Biochemist: The target is a bacterial AMMECR1 domain-containing protein: MAEKSEYLTEEEKKYLLQLARRSIVHFLKNHQMLEEEVENPRLKQKQGAFVTLKVNGELRGCIGYPLPYKPLYQTIIEMAVAAATEDYRFPPLRPEELNDLRIEISVLTLPRKVNKPEEVVVGRHGIIVSKGFNKGLLLPQVPLEYGWDLETYLNHGCLKAGLPADEWRRGVNLEVFEAQVFSEEEAD

The starting design is a 68-residue minibinder: KFMLVPGLPDPGSIIVIPMDTLTKEEARQELKNYKKYLSQLDKDSPEYKAYLKNFKELGEEFGIEVSV

Backbone model:
């Protein structure tokens, strides 16, 4: 009955992908954040999201807000530019790379705590592993991309948090979330 | 402006938090975590340079003096 309010329509997904691309192009040209107004109330709902950039199928940047700090459309504008220009693993995106760039967006549900590692469903759940000040996040598509089983996924979650790989066996705070993941289509 | 959340980046995503959602007290605690994280990084790495810049930005945003 209320399930529709959490899912984006295909039109909304297409808009967000185009918004992400416009945000990057605008920033590369003008060194300014895109100021675009949105009428659709669904896109103004606060939601966490990650923007993933790939060039020729290879990771080129991935940055996001894990919690619903800002309206979704504003999150996409900010995280698209951040992924393109502030991911320290890569140099800032160059305009020459735009033609080979493909954008993927992950829109997150609110994370919830789980009590047992077995509650994590590989391929459905993203995870947040934390202990004290150590925190790491893996998106739900990651273990599928690498062919990881549950234990490997949890090991990498711990490593991402800066913890020993097996720390989840001794006890960590473990949260799960789900994501709608959608990408730009390849042009012919 | 956003704060980089300390942690290893690969495989996966860099997590950020908008600075305007933090209180000064929360920022003070994050700066302590941040300083500890910086001490663990190779000072010549791109990670150190990025996190050091962000550490200083976080301090400036909240009017908190910082040093490494």
């Amino acid at each position: 009955m209320a399930e529709k309010s959490e899912y984006l329509t295909e039109e909304e997904k297409k808009y967000l992908l185009q918004l992400a691309r416009r945000s990057i192009v605008h920033f590369l040209k003008n060194h300014q954040m895109l100021e675009e107004e949105v009428e659709n109330p669904r896109l103004k709902q606060k939601q966490g999201a990650f923007v993933t950039l790939k060039v020729n199928g290879e990771l080129r940047g991935c940055i996001g807000y894990p919690l619903p700090y800002k309206p979704l459309y504003q999150t996409i504008i900010e995280m698209a530019v951040a992924a393109a220009t502030e991911d320290y693993r890569f140099p800032p995106l160059r305009p020459e790379e735009l033609n080979d760039l493909r954008i993927e967006i992950s829109v997150l549900t609110l994370p919830r705590k789980v009590n047992k590692p077995e509650e994590v469903v590989v391929g459905r759940h993203g995870i947040i592993v934390s202990k004290g000040f150590n925190k790491g996040l893996l998106l739900p598509q990651v273990p599928l991309e690498y062919g990881w089983d549950l234990e490997t996924y949890l090991n990498h979650g711990c490593l991402k948090a800066g913890l020993p790989a097996d720390e989840w066996r001794r006890g960590v705070n473990l949260e799960v979330f789900e994501a709608q993941v959608f990408s730009e289509e390849e042009a012919d | 402006k956003f704060m980089l959340v300390p942690g290893l980046p690969d495989p996966g995503s860099i997590i950020v938090i908008p600075m305007d959602t933090l209180t000064k007290e929360e920022a003070r605690q994050e700066l302590k975590n941040y300083k500890k994280y910086l001490s663990q990084l190779d000072k010549d790495s791109p990670e150190y340079k990025a996190y050091l810049k962000n550490f200083k930005e976080l301090g400036e945003e909240f009017g908190i003096e910082v040093s490494v």

Where do they meet?

Structural biologist: Binder Ile14 and Val16 pair their backbone with target strand residues Cys62 and Gly64. The preceding binder loop reaches target Arg89 and Lys160, and the binder's second helix covers target Tyr88. All structures and binding effects here are computed predictions, not measurements. Each mutant is compared with the reference, the best design so far.

Biochemist: What does L8R/A27V do?

Structural biologist: It is predicted to weaken binding greatly. Binder Leu8 rests against target Lys160, whereas arginine only grazes target Leu137, and the pose shifts. Binder position 27 has no steady contact either way, so the loop mutation is the likelier cause.

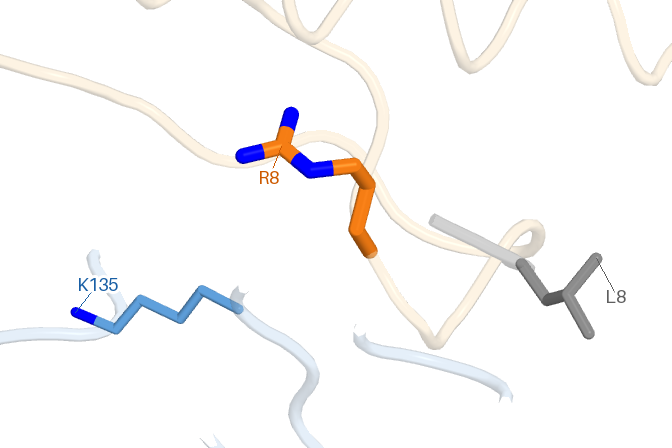
L8R near target Lys135, with the old binder overlaid on the new pose, old side chain gray, new orange and target residues blue. In every panel, a dashed line is a polar contact in that particular model; the text counts only contacts that most of the models share.

Biochemist: And L8R/P18S/A50E?

Structural biologist: It comes out far behind in the prediction, with no reliable placement of the binder. In the reference, binder Pro18 lies against target Tyr65, Tyr69 and Lys70, and binder Ala50 against target Tyr88. Polar replacements may suit those ring faces poorly.

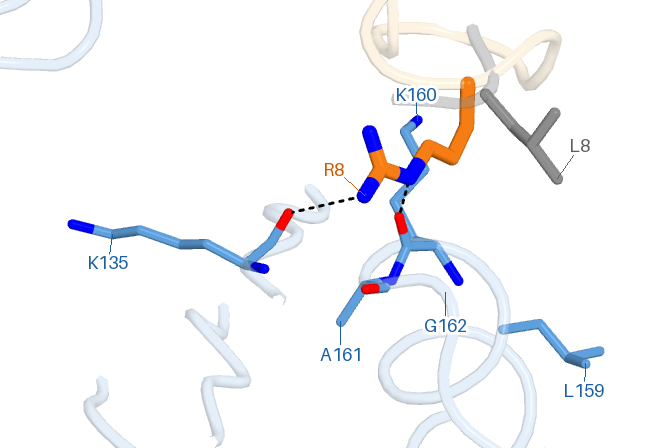
L8R with target Lys135 and Leu159 through Gly162.

Biochemist: What about I14V/I15F/P18D?

Structural biologist: The modelled interaction gets much weaker, and the binding mode is again uncertain. All three mutations alter the binder's pairing strand, including Ile15, which normally meets target Phe50, Pro66 and Leu137. Their effects cannot be separated.

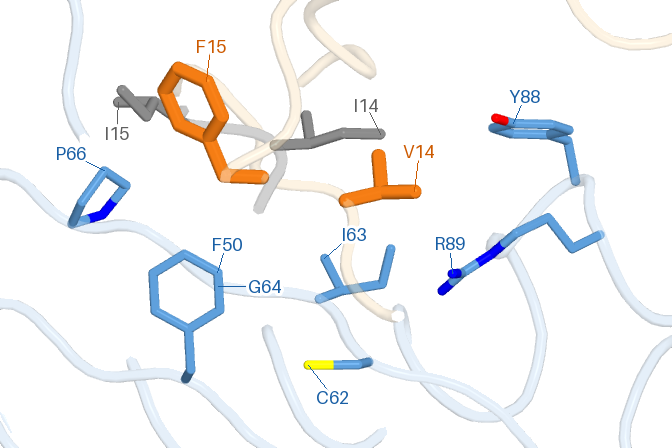
I14V and I15F with target Phe50, Cys62, Gly64 and Tyr88.

Biochemist: How does L8K/S13P/D20E fare?

Structural biologist: It is predicted to boost binding and becomes the reference. Binder Lys8 adds a backbone hydrogen bond to target Lys160. Binder Pro13 extends serine's contact with target Phe50 to Cys62 and Leu137, and also hydrogen-bonds to Lys160 through its backbone. Binder Glu20, longer than aspartate, forms a salt bridge with target Lys70. Any of these could contribute.

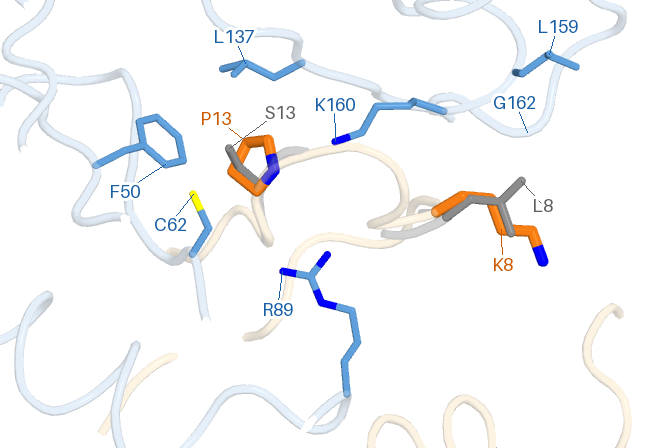
S13P and L8K with target Phe50, Cys62, Leu137 and Lys160.

Biochemist: What happens with P13S/E30W?

Structural biologist: The pair is predicted to be harmless, with no real gain, so the reference stays. Binder Ser13 gives up target Leu137, while binder Trp30 finds target Phe133. Either these offset each other or the proline matters little.

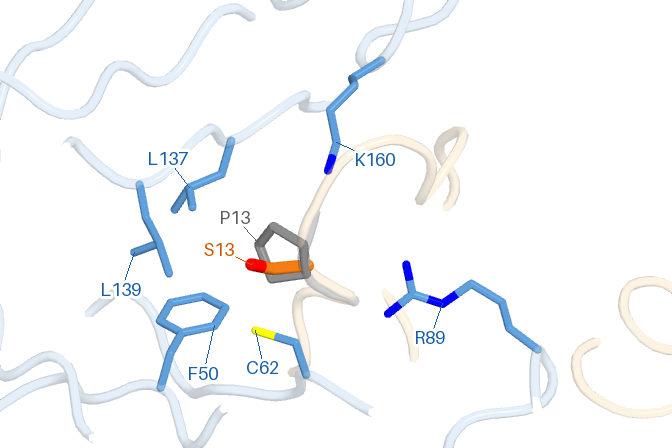
P13S with target Phe50, Cys62, Leu137 and Lys160.

Biochemist: And Q40N/Y51Q?

Structural biologist: This mutant is predicted to diminish binding. Binder Gln51 loses the tyrosine's contact with target Tyr88, while binder Asn40 drops only a faint touch on target Phe133. The missing aromatic ring is the more plausible cause.

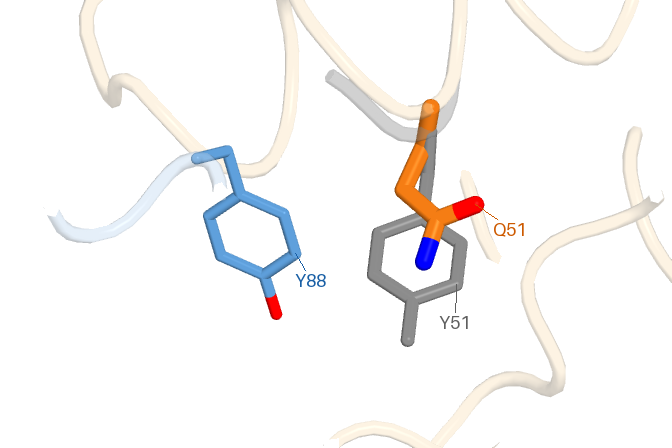
Y51Q with target Tyr88.

Biochemist: What does P13S/I14V/I17S give?

Structural biologist: A weaker modelled interaction. Binder Val14 keeps the strand pairing but trades target Asp87 for Ile63, and binder Ser13 loses target Leu137 and Lys160. Binder Ser17 still meets target Tyr69, though binder Thr21 no longer does. Smaller side chains probably cover this surface less well.

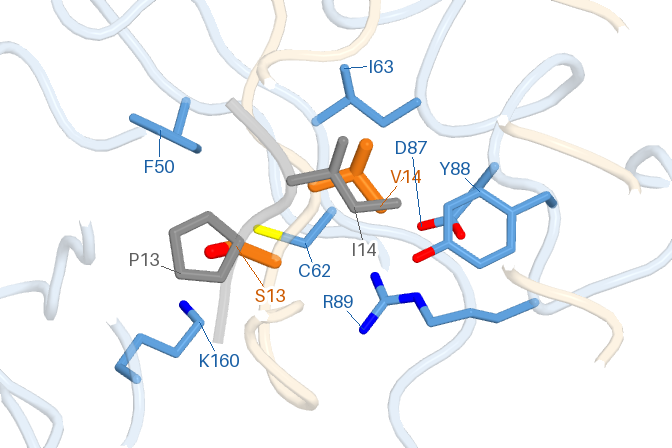
I14V and P13S with target Phe50, Cys62, Ile63 and Asp87.

Biochemist: How about P13Q/E47I?

Structural biologist: It comes out behind in the prediction. Binder Gln13 swaps target Leu137 for Leu139, and both it and binder Lys8 lose their hydrogen bonds to target Lys160. Binder Ile47 still touches target Tyr88, so I suspect the disturbed loop.

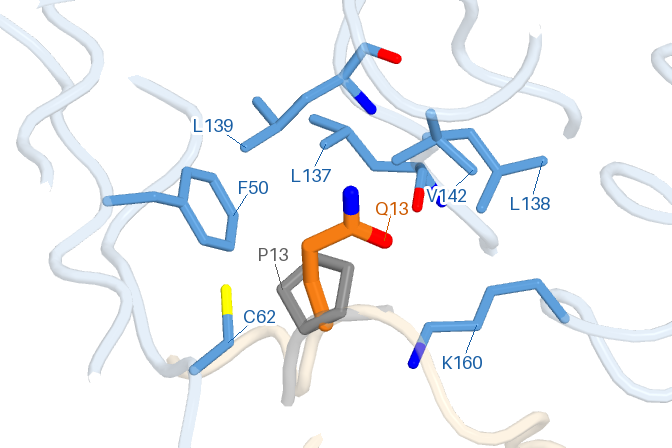
P13Q with target Phe50, Leu137, Leu139 and Lys160.

Biochemist: And I15L/T21I?

Structural biologist: Predicted binding is essentially unchanged, and neither mutation is kept. Binder Leu15 retains target Phe50 and Leu137 and adds Pro66 and Lys135, while binder Ile21 stays on target Tyr69. A similarly sized hydrophobe seems to serve at 15.

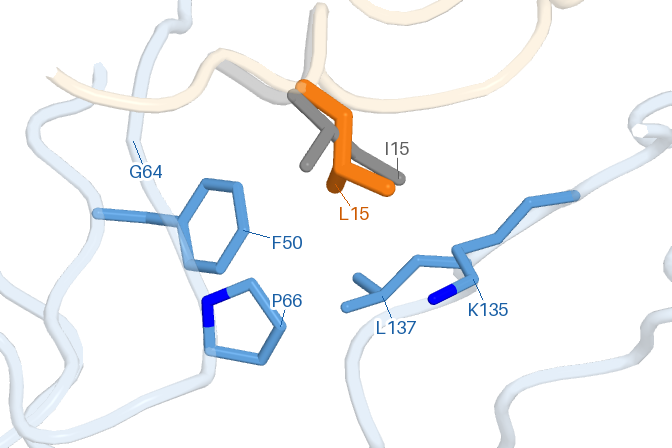
I15L with target Phe50, Pro66, Lys135 and Leu137.

Biochemist: What is the effect of P11G/Y51F?

Structural biologist: It is predicted to strengthen binding, making this the new reference. Binder Phe51 stays against target Tyr88, so the hydroxyl appears dispensable. Binder Gly11 gives up proline's contact with target Trp148 and its hydrogen bond to target Lys160. Glycine might relax the loop, but the contacts don't explain the gain.

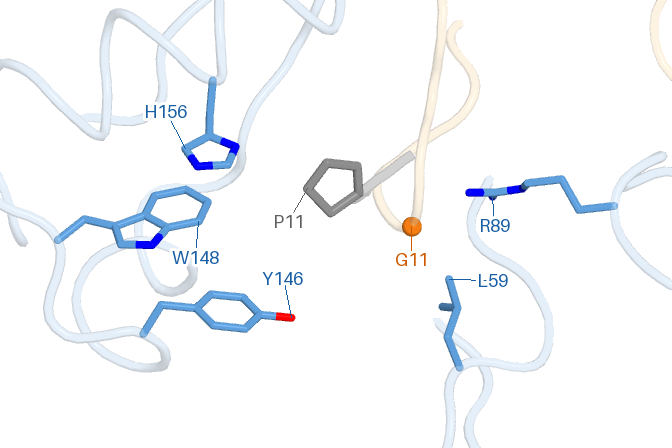
P11G with target Leu59, Arg89 and Trp148.

Biochemist: What about K8W/G12F?

Structural biologist: The pair is predicted to be harmful. Binder Phe12 reaches target Val142, but binder Trp8 loses the backbone bond to target Lys160, and binder Val5 and Pro6 let go of target Lys135. The added bulk may displace the loop.

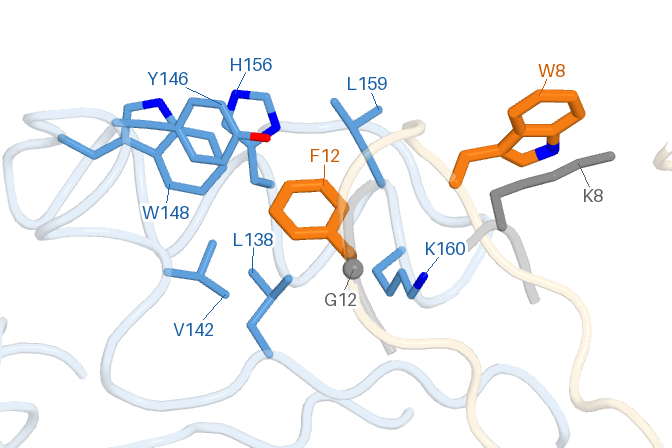
G12F and K8W with target Val142, Leu159 and Lys160.

Biochemist: And G11F/V16W/P18L?

Structural biologist: The modelled interaction gets far weaker. Binder Phe11 finds target Leu138, Val142 and Trp148, and binder Leu18 keeps proline's partners. Binder Trp16 leaves target Met79 for Ala82 and Glu86, which binder Phe2 loses, suggesting that tryptophan crowds it out.

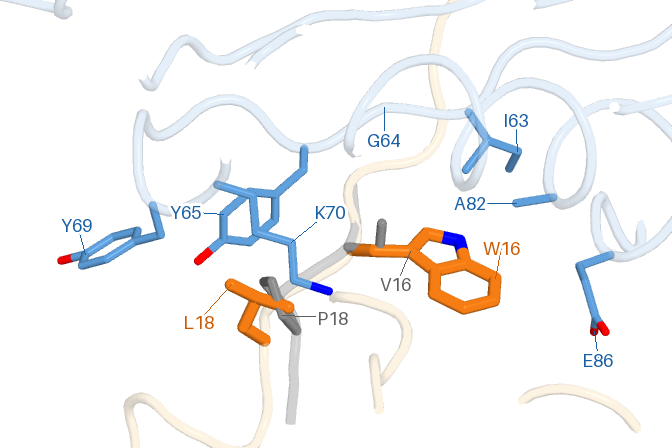
V16W and P18L with target Tyr65, Tyr69, Ala82 and Glu86.

Biochemist: How does V5A/I15A/Y37F compare?

Structural biologist: It is predicted to weaken binding. Binder Ala5 loses target Lys135, and binder Ala15 touches only target Pro66, abandoning Phe50, Lys135 and Leu137. Binder Phe37 sheds a marginal contact with target Asn134. Alanine is probably too short to fill the hydrophobic patch.

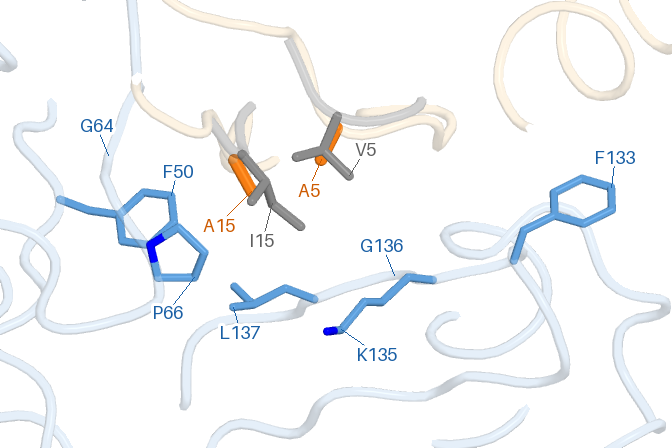
I15A and V5A with target Phe50, Pro66, Lys135 and Leu137.

Biochemist: What does I17Y/E47P/A50F do?

Structural biologist: It falls far behind in the prediction. Binder Tyr17 gains a hydrogen bond to target Lys135, but binder Pro6 and Lys8 lose their backbone bonds to the target. Binder Pro47 and Phe50 still touch target Tyr88, though proline may distort their helix and phenylalanine may crowd the contact.

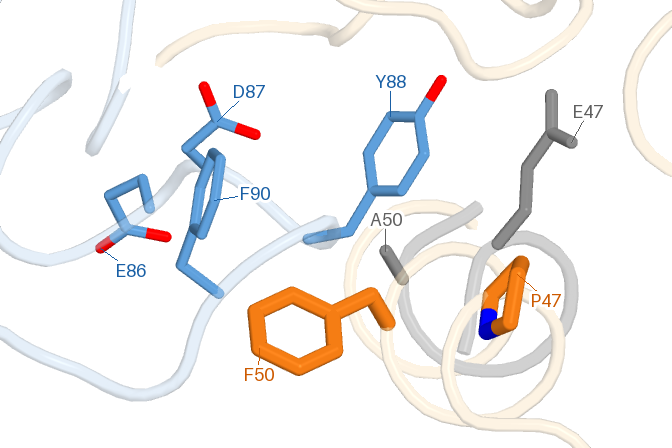
A50F and E47P with target Glu86, Asp87, Tyr88 and Phe90.

Biochemist: And F2E/P6V/K8R?

Structural biologist: Predicted binding diminishes sharply. Binder Glu2 loses target Ala82 and Glu86, perhaps repelled by the latter. Binder Val6 detaches from target Asn134 and Lys135, and the backbone of binder Arg8 bonds to Lys135 instead of Lys160, suggesting a slipped loop.

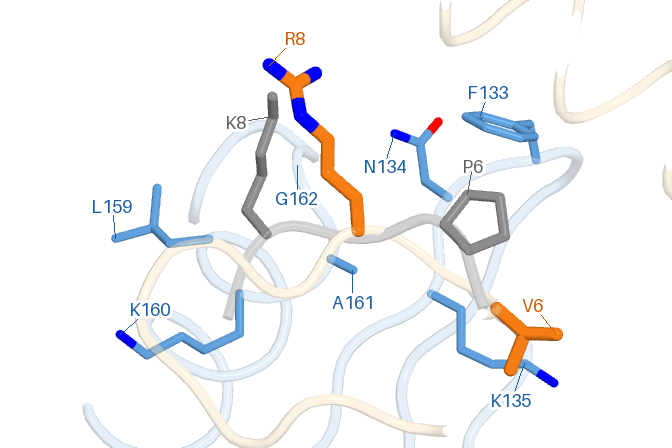
K8R and P6V with target Asn134, Lys135 and Lys160.

Biochemist: What about I14R/K36M?

Structural biologist: The modelled interaction gets weaker. Binder Arg14 keeps the strand pairing and hydrogen-bonds to target Tyr88, but loses target Asp87 and Arg89, whose positive charge may oppose it. Binder Met36 makes fuller contact with target Phe133, apparently without compensating.

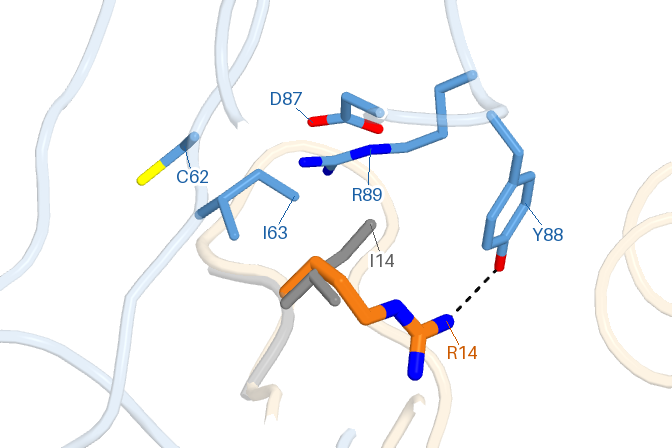
I14R with target Cys62, Asp87, Tyr88 and Arg89.

Biochemist: Which design is best overall?

Structural biologist: The one carrying L8K/P11G/S13P/D20E/Y51F, which comes out far ahead of the start in the prediction, with a confidently modelled interface: KFMLVPGKPDGGPIIVIPMETLTKEEARQELKNYKKYLSQLDKDSPEYKAFLKNFKELGEEFGIEVSV

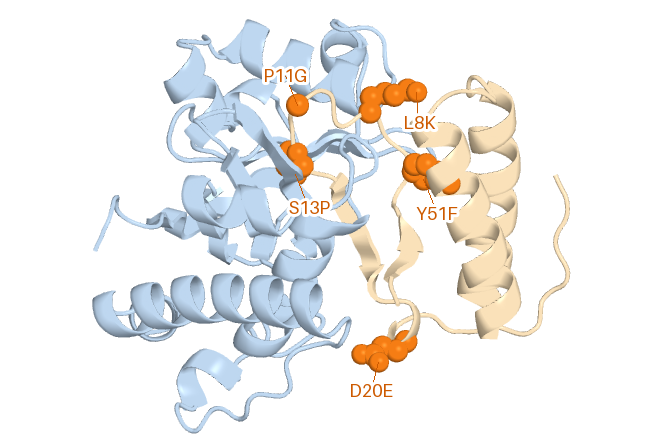
The final complex, target pale blue and binder pale orange, with side chains that differ from the start as orange spheres.

Biochemist: So what does this target want?

Structural biologist: The predictions favor a binder strand paired with target Cys62 and Gly64, bearing medium-sized hydrophobes: isoleucine at 14, isoleucine or leucine at 15 against target Phe50 and Leu137, and valine at 16 against target Ile63 and Met79. Binder Ile17 and Pro18 cover target Tyr69, and binder Glu20 pairs with target Lys70.

They also favor a loop whose backbone bonds to target Lys135, Lys160 and Arg89, here with binder Pro6, Lys8, Gly11 and Gly12. Aromatic rings suit binder position 2, by target Ala82, and position 51, against target Tyr88.

Since mutations always come in groups, individual preferences remain inferences. The predictions argue against arginine at binder position 8, bulky aromatics in that loop or at 16, very small or charged side chains on the pairing strand, and proline at 47.